# Mutational analysis of an antibody Fv directed at a Phytophthora parasitica RxLR effector

The target is an RxLR effector protein from the plant pathogen Phytophthora parasitica.

Target sequence: MFSSSVSKAASKKYLRNSDIYDKMLPDNSKYLETLAVWKTQEYSIGKVERAMKKLDRDSDEITYITNGYKAFLESGNVRLK

Starting Fv: VH: QVQLVQSGAEVKKPGSSVKVSCKASGGTLSDYLISWVRQAPGQGLEWMGGIFTVLDFANYAQKFQGRVTITADESTSTAYMELSSLRSEDTAVYYCARPPMRNSDYSSPSDDRGVIWGQGTTVTVSS VL: QSALTQPASVSASPGQSITISCTGTSSDAKRIELISWYQQHPGKAPKLLIFDASKRASGVSHRFSGSKSGNTASLTISGLQAEDEADYYCSSSYPAYKVVFGTGTKVTVL

This is the structural model for those sequences.
Amino acid sequence: MFSSSVSKAASKKYLRNSDIYDKMLPDNSKYLETLAVWKTQEYSIGKVERAMKKLDRDSDEITYITNGYKAFLESGNVRLK
Amino acid sequence: QVQLVQSGAEVKKPGSSVKVSCKASGGTLSDYLISWVRQAPGQGLEWMGGIFTVLDFANYAQKFQGRVTITADESTSTAYMELSSLRSEDTAVYYCARPPMRNSDYSSPSDDRGVIWGQGTTVTVSS
Amino acid sequence: QSALTQPASVSASPGQSITISCTGTSSDAKRIELISWYQQHPGKAPKLLIFDASKRASGVSHRFSGSKSGNTASLTISGLQAEDEADYYCSSSYPAYKVVFGTGTKVTVL
Repeated sequence: MFSSSVSKAASKKYLRNSDIYDKMLPDNSKYLETLAVWKTQEYSIGKVERAMKKLDRDSDEITYITNGYKAFLESGNVRLK
Repeated sequence: QVQLVQSGAEVKKPGSSVKVSCKASGGTLSDYLISWVRQAPGQGLEWMGGIFTVLDFANYAQKFQGRVTITADESTSTAYMELSSLRSEDTAVYYCARPPMRNSDYSSPSDDRGVIWGQGTTVTVSS
Repeated sequence: QSALTQPASVSASPGQSITISCTGTSSDAKRIELISWYQQHPGKAPKLLIFDASKRASGVSHRFSGSKSGNTASLTISGLQAEDEADYYCSSSYPAYKVVFGTGTKVTVL
């Protein structure tokens, strides 16, 4: 209960930082590393999408990240370099 | 050095499809991205789409959405671009390329700027 | 339509310097930071000259340099030579998958 409320607040604070997206969008290594972190933290695709919309990110950026995260979750075995 | 070697020229009728191959030679496909770019006679470069090969994740330019399919086969180090419902205005040279991209952990000395272009494939669409 | 705008043509005499602009909209500032410049001779695939706005690709003459300011990237060719006569394209990969090309500039050496 309390841990759930703290987890929601922590994930919102983390995901509502444009610097994350600014670093991952142009850099394939950062893109994959960030997706792996999100998988480990069990962030849903919807949570990421809502955070990016709150930051007023472009729809192309949101689509690239959410569809890529979906592909990453479906692949299961992406090897990070 | 890695090279991208494309399939040969094709002559096609309107309404048909073309599938162009792009094979990495002297190495593997980019771990991340292969783009497809075309150039009609006397015109500029036009991005069609690309594939993030390690994720099997293709993205397409809106203009080509629904007509283009981009795939990759990592076992043969080959990417493919298929364009359907061909029209005369699809007559062009089609290139595959690894565009410049950041890869802060990638250390390949031959492609540390990330850019390799295939030799191009001429597709002519005529009746 | 996220085309990057370049002048259609630029010309100068051998030994002079030219600058080719590549202008995005105000929303394209991040794309400008990741601008690449390509040289294309007739019948050939494009050749990378500059990446990340200002970094010279391996084996490219120091006569080519790149810069950026606001929504505009620039390619400068100093000491213009006959072999510089070609088409030049700026290009952006932001997001990394999405490649946008400039409208292209024909450089003529007089």

The site comprises helical target residues (Leu25, Asn28, Ser29, Tyr31, Leu32, Asp60, Glu61, Tyr64, Asn67, Gly68, Ala71, Phe72, Ser75) and loop residues (Pro26, Asp27, Val78, Lys81). All structures and binding outcomes here come from computation, not experiment.

Numbering is sequential along each chain, and residues without a heavy-chain or light-chain label belong to the target. Each step modifies the parent sequence, the best design so far, which is retained unless stated otherwise.

## Step 1

Heavy-chain Y32K + light-chain Y94I replaces two tyrosines: the first grazes Asn28, while the second lies against Leu25 and Pro26 and hydrogen-bonds to Glu61. In this variant, predicted recognition is intact. The lysine makes no stable contact and the isoleucine only brushes Pro26, suggesting that neither tyrosine is essential.

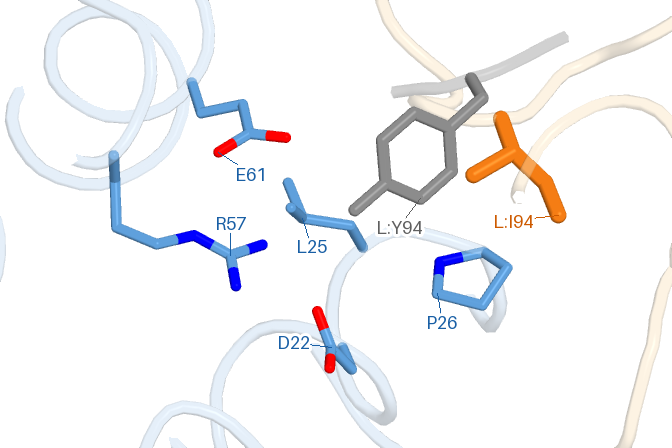
Light-chain Y94I (old side chain gray, new orange) with target Leu25, Pro26 and Glu61 (blue). Dashes in these pictures mark polar contacts in a single prediction; the text counts only contacts that most of the models share.

## Step 2

Heavy-chain V54A + R102N alters a valine touching Leu32 and an arginine that meets Asp27 and shares a backbone hydrogen bond with Asn28. Modelled engagement is comparable to that of the parent sequence. Both replacements make only glancing contacts, so the originals probably contribute little.

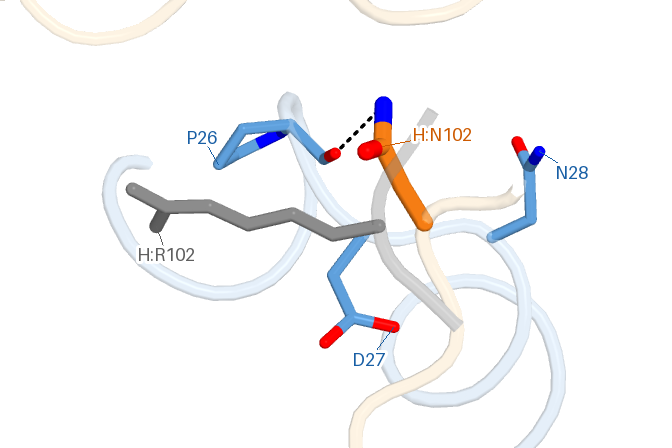
Heavy-chain R102N with Pro26, Asp27 and Asn28.

## Step 3

Heavy-chain D31E + D105L + light-chain A96I changes, respectively, a salt-bridge partner of Lys81, a Ser29 contact near Glu33, and a backbone partner of Leu25. The model leaves the interface about as strong. The salt bridge and a like-charge pairing with Glu33 disappear, while isoleucine adds packing from Pro26 to Asn28. Gains and losses may cancel.

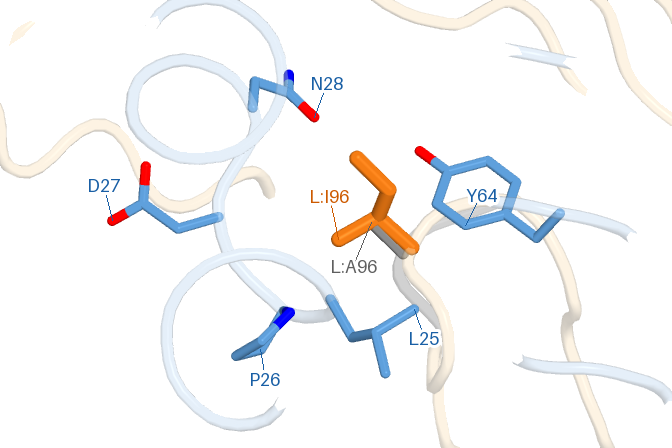
Light-chain A96I with Leu25, Pro26, Asp27 and Asn28.

## Step 4

Heavy-chain L33T + light-chain Y94L replaces a leucine grazing Asn28 and the tyrosine contacting Leu25, Pro26 and Glu61. If these mutations were made, binding would probably improve, and the variant becomes the parent sequence. Threonine hydrogen-bonds to Asn28, and the new leucine retains Pro26. Pairing a hydroxyl with the target amide plausibly helps, although neither mutation is isolated.

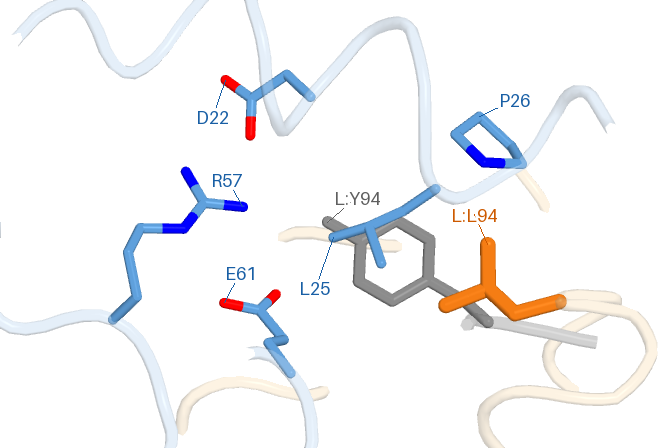
Light-chain Y94L with Leu25, Pro26 and Glu61.

## Step 5

Heavy-chain F57G + N59I + light-chain S27G changes a ring lying on Tyr64, Asn67 and Gly68, an asparagine against Tyr64, and a noncontacting serine. Predicted recognition is far poorer. The complex cannot be placed reliably, so new contacts are unknown. Target Gly68 leaves the helix surface exposed, and removing its aromatic cover may be costly.

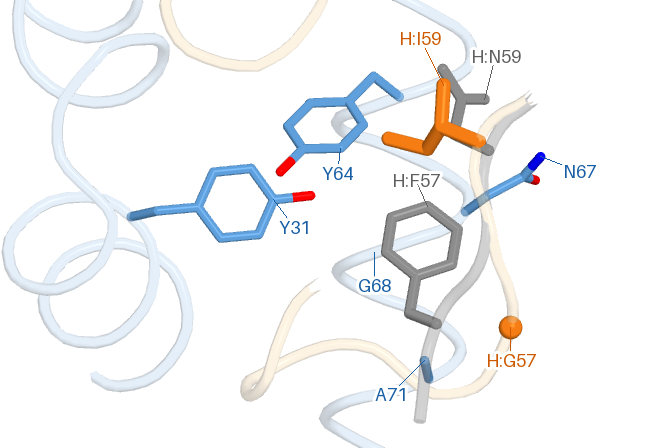
Heavy-chain F57G + N59I, overlaid on the earlier pose, with Tyr64, Asn67 and Gly68.

## Step 6

Heavy-chain F57Y + light-chain Y97W modifies that same ring and a tyrosine contacting Leu25, Asp60, Glu61 and Tyr64. Computed engagement is reduced. Heavy-chain Tyr57 preserves its packing, but tryptophan keeps only Tyr64, and heavy-chain Thr33 loses its hydrogen bond. The larger indole may fit poorly.

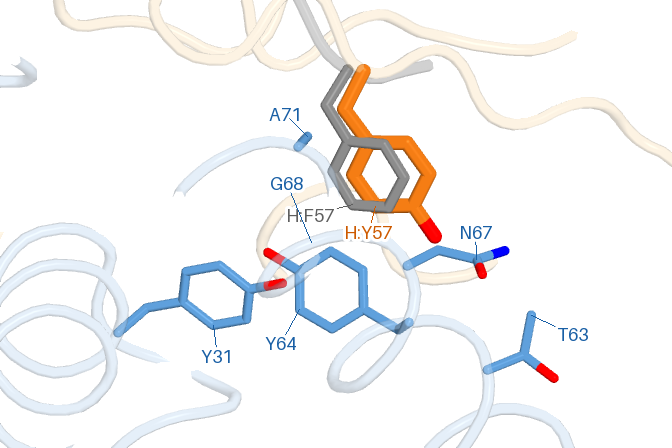
Heavy-chain F57Y with Tyr64, Asn67 and Gly68.

## Step 7

Heavy-chain L55I + S104R + light-chain P95G replaces a leucine against Leu32, Phe72 and Val78, a serine hydrogen-bonded to Asp27, and a proline brushing Pro26. The model indicates a stronger interface, and all three are carried forward. Isoleucine adds Ser75, arginine makes no lasting contact, and the light-chain Ala96 backbone bonds to Asn28. Glycine may let that loop settle against the target.

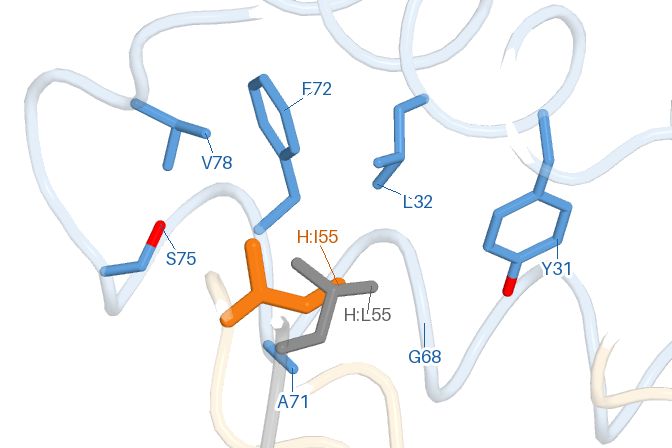
Heavy-chain L55I with Leu32, Phe72, Ser75 and Val78.

## Step 8

Heavy-chain F52V + I55V + light-chain L94T changes a ring contacting Asn28, Tyr31, Leu32 and Tyr64, the new isoleucine, and a leucine on Pro26. Binding would be expected to suffer. The pose shifts: heavy-chain Val52 keeps only Tyr64, heavy-chain Val55 meets Tyr31 and Phe72, and light-chain Thr94 meets Asp60 and Tyr64. Shrinking three side chains together probably loosens the fit.

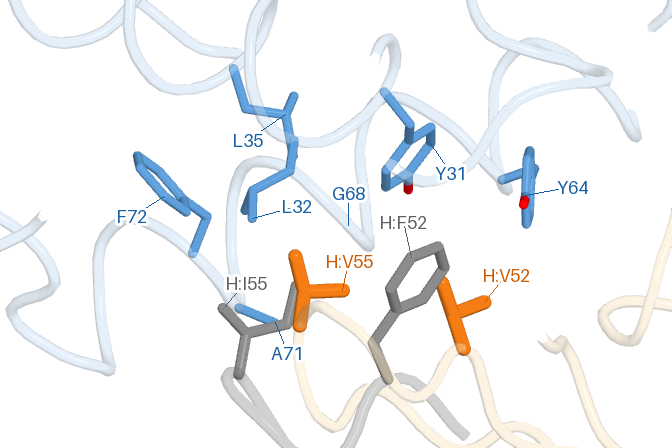
Heavy-chain F52V + I55V with Tyr31, Leu32, Tyr64 and Phe72.

## Step 9

Heavy-chain T33I + light-chain G95P replaces the threonine bonded to Asn28 and the glycine skimming Leu25, Pro26 and Asn28. In this variant, predicted recognition is much poorer. Isoleucine merely grazes Asn28, proline has no stable contact, and light-chain Ala96 also loses its Asn28 bond. Depriving that residue of two partners is a likely cause.

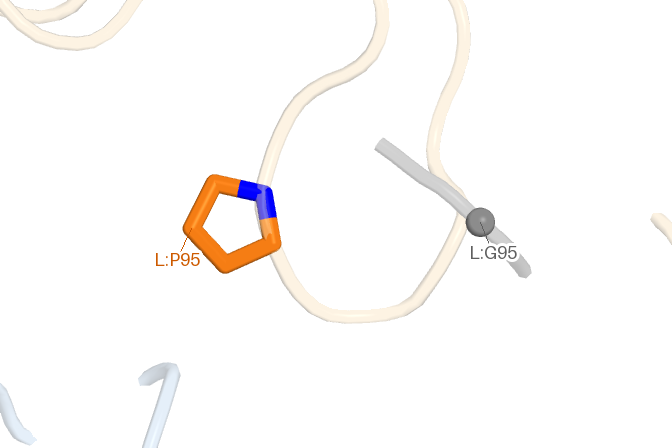
Light-chain G95P, with the earlier binder overlaid on the new pose and no target residue within range.

## Step 10

Light-chain L34M + G95R alters a leucine brushing Pro26 and the same glycine. Modelled engagement falls. Methionine makes no stable contact, while arginine forms salt bridges with Asp58 and Glu61. These apparently fail to offset lost packing against Pro26 and Tyr64 and the lost backbone bond to Asn28.

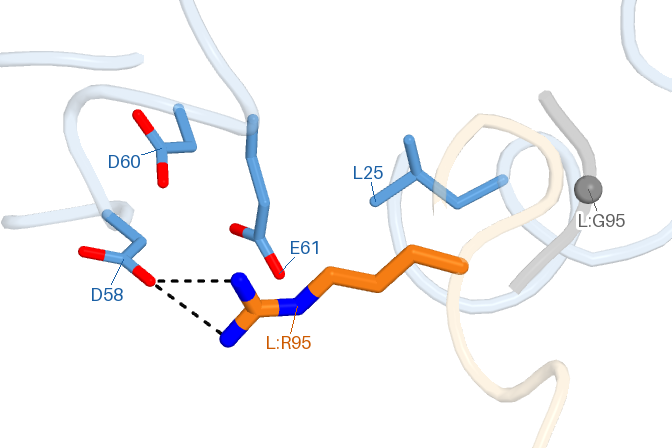
Light-chain G95R with Asp58 and Glu61, the earlier binder overlaid.

## Step 11

Heavy-chain R102K + G114S changes an arginine against Asp27 and a noncontacting glycine. The model indicates a stronger interface, and both mutations enter the parent sequence. Lysine keeps a positive charge beside Asp27, and serine does not engage the target, so the contacts do not explain the gain.

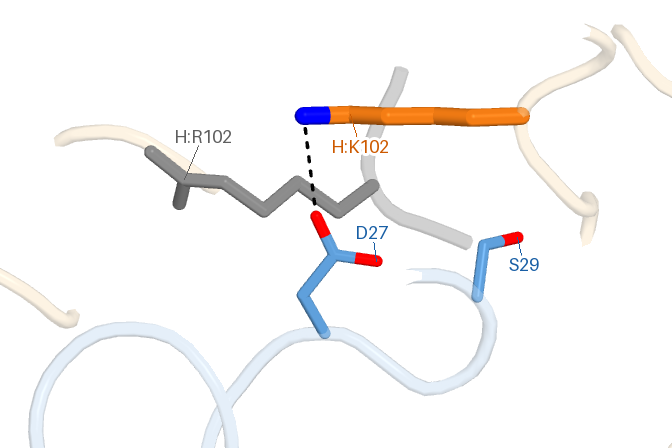
Heavy-chain R102K with Asp27 and Ser29, the earlier binder overlaid.

## Step 12

Heavy-chain V54I + N103S + R113Y replaces a valine skimming Leu32, Ser75 and Val78, and two noncontacting residues. Binding would be expected to stay about the same. Isoleucine rests against Val78, serine grazes Ser29 and tyrosine stays unengaged, suggesting that these positions are peripheral.

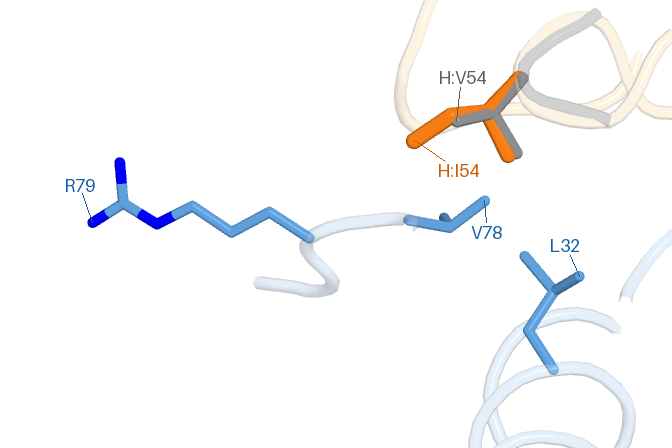
Heavy-chain V54I with Leu32, Val78 and Arg79.

## Step 13

Heavy-chain F52V + S108T changes the ring contacting Asn28, Tyr31, Leu32 and Tyr64, and a noncontacting serine. Predicted recognition is intact. Valine only brushes those four residues, but heavy-chain Val54 gains Leu32, and light-chain Leu94 and light-chain Gly95 gain Leu25. These contacts may compensate, so this valine alone seems insufficient to explain step 8.

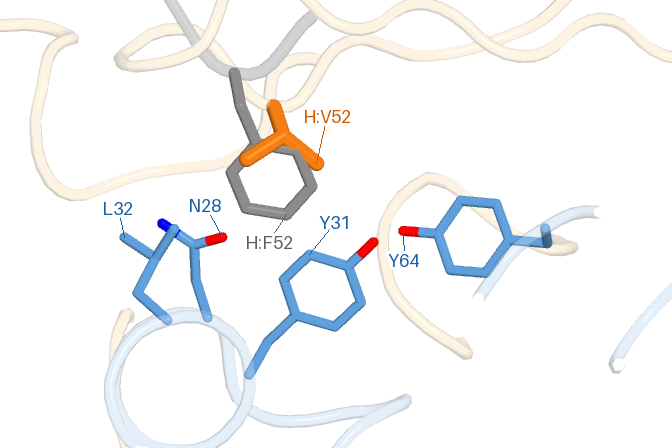
Heavy-chain F52V with Asn28, Tyr31, Leu32 and Tyr64.

## Step 14

Heavy-chain M101L + light-chain A96G replaces a methionine against Asn28 and Ser29 and an alanine grazing Asn28 and Tyr64. Computed engagement is reduced. Leucine scarcely reaches Asn28, although the glycine backbone bonds to it. Shorter reach, added loop flexibility or both may be responsible.

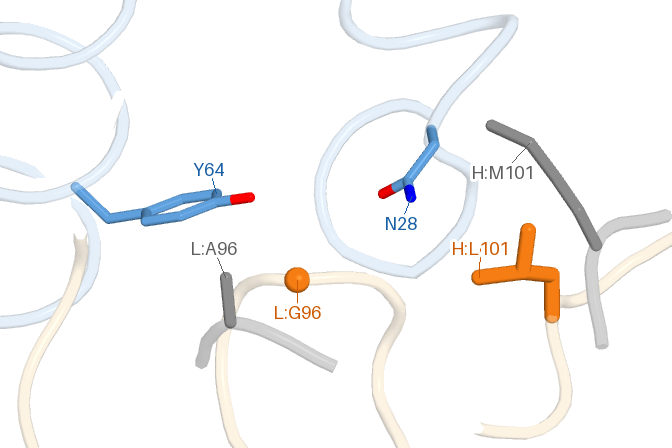
Heavy-chain M101L + light-chain A96G with Asn28 and Tyr64, the earlier binder overlaid.

## Step 15

Heavy-chain M101L + light-chain L34Y + A96G repeats that pair and also changes a noncontacting leucine. The model indicates a greatly weakened interface. Tyrosine gains Pro26, but the other two replacements make only marginal contacts and heavy-chain Phe52 loses Tyr64. The added bulk may disturb how the Fv sits.

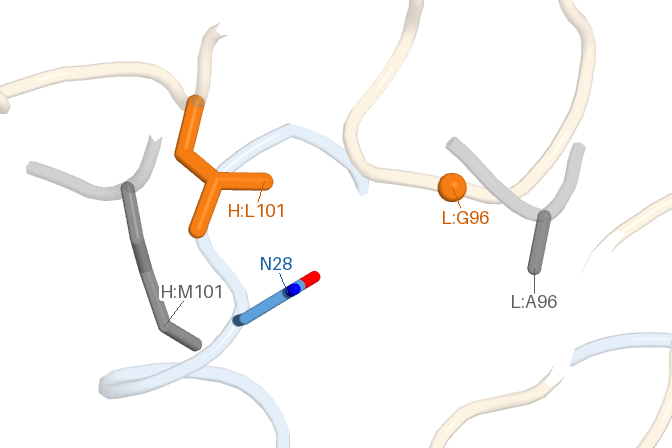
Heavy-chain M101L + light-chain A96G with Asn28, the earlier binder overlaid.

## Step 16

Heavy-chain N103S + light-chain V99T alters two residues without stable target contacts. If these mutations were made, binding would be expected to weaken. Neither replacement engages, while heavy-chain Phe52 loses Leu32 and heavy-chain Ile55 loses Ala71. Because the serine is tolerated in step 12, an indirect effect of the threonine is plausible.

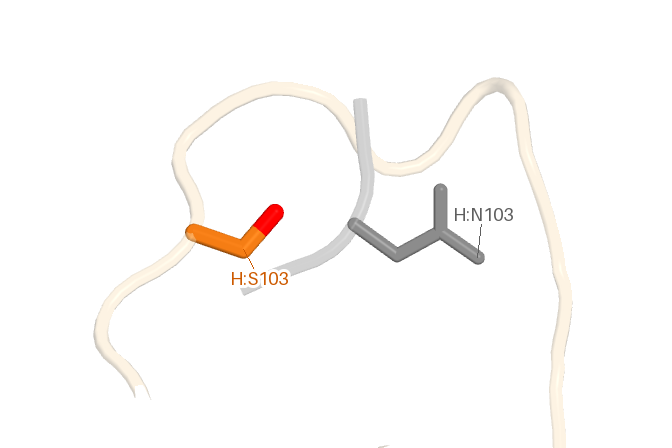
Heavy-chain N103S, with the earlier binder overlaid and no target residue within range.

## Step 17

Heavy-chain Y106S + light-chain A96G replaces a tyrosine now lacking stable contacts and the alanine grazing Asn28 and Tyr64. Predicted recognition is poorer. Neither replacement engages, and elsewhere new hydrogen bonds to Pro26 and Asn28 accompany lost packing against Tyr64 and Val78. All three variants with this glycine fare worse, implicating loop flexibility without isolating it.

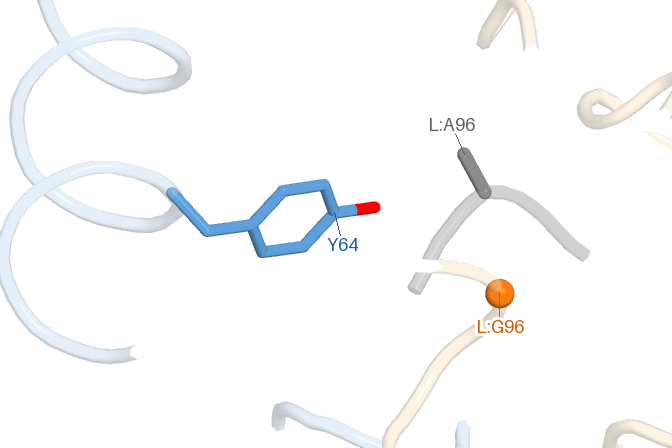
Light-chain A96G with Tyr64.

## Step 18

Heavy-chain I55F + light-chain S93T + Y97I changes an isoleucine against Ala71, Phe72, Ser75 and Val78, a serine bonded to the Pro26 backbone, and a tyrosine that contacts Leu25, Glu61 and Tyr64 and hydrogen-bonds to Asp60. Modelled engagement is sharply reduced. Phenylalanine packs broadly, but threonine disengages and light-chain Ile97 keeps only Tyr64. The lost light-chain contacts may outweigh any added packing.

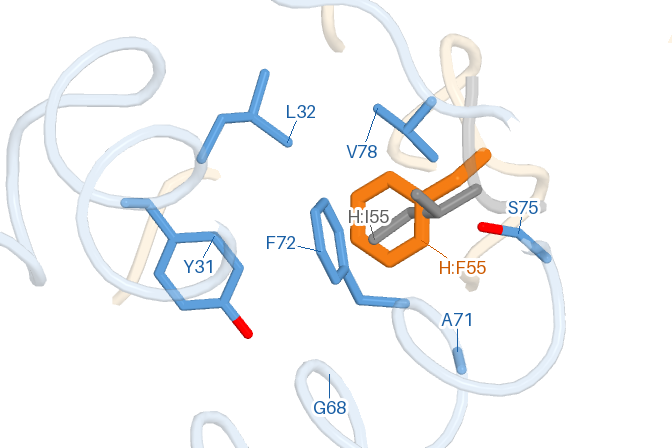
Heavy-chain I55F with Leu32, Ala71, Phe72 and Val78.

## Final design and interface preferences

The best design is the step 11 variant, predicted to bind far better than the start. It carries heavy-chain L33T + L55I + R102K + S104R + G114S and light-chain Y94L + P95G.

Final Fv: VH: QVQLVQSGAEVKKPGSSVKVSCKASGGTLSDYTISWVRQAPGQGLEWMGGIFTVIDFANYAQKFQGRVTITADESTSTAYMELSSLRSEDTAVYYCARPPMKNRDYSSPSDDRSVIWGQGTTVTVSS VL: QSALTQPASVSASPGQSITISCTGTSSDAKRIELISWYQQHPGKAPKLLIFDASKRASGVSHRFSGSKSGNTASLTISGLQAEDEADYYCSSSLGAYKVVFGTGTKVTVL

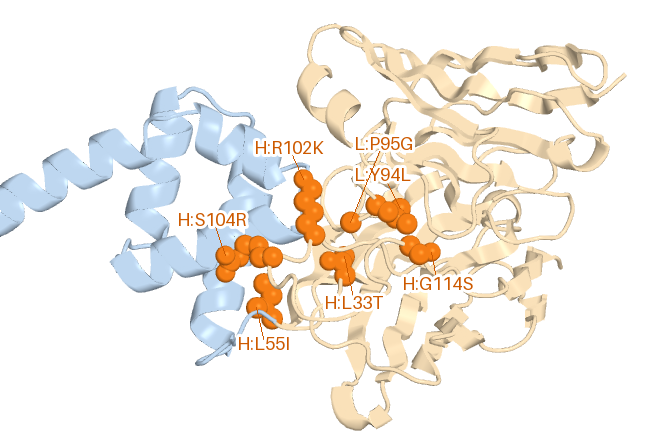
The final complex, with the target pale blue, the binder pale orange and mutated side chains as orange spheres.

The predictions favor hydrophobic cover from Tyr64 to Val78, with an aromatic ring at heavy-chain position 57 and isoleucine at heavy-chain position 55. Heavy-chain Asn59 and heavy-chain Phe52 also meet Tyr64, though the latter can yield to valine. At acidic Asp60, the favored partners are the hydrogen-bonding light-chain Tyr97 and the salt-bridging light-chain Lys98.

From Pro26 to Ser29, the predictions favor small hydroxyl residues (heavy-chain Thr33, light-chain Ser93), long flexible side chains (heavy-chain Met101, heavy-chain Lys102), and leucine, glycine and alanine at light-chain positions 94 to 96. Asn28 changes partners along the way, and in the final model it hydrogen-bonds to the light-chain Leu94 backbone.

They disfavor removing the ring at heavy-chain position 57, shrinking several packing residues together, replacing light-chain Tyr97, proline or arginine at light-chain position 95, and glycine at light-chain position 96. Every step combines mutations, so these single-position preferences remain inferences.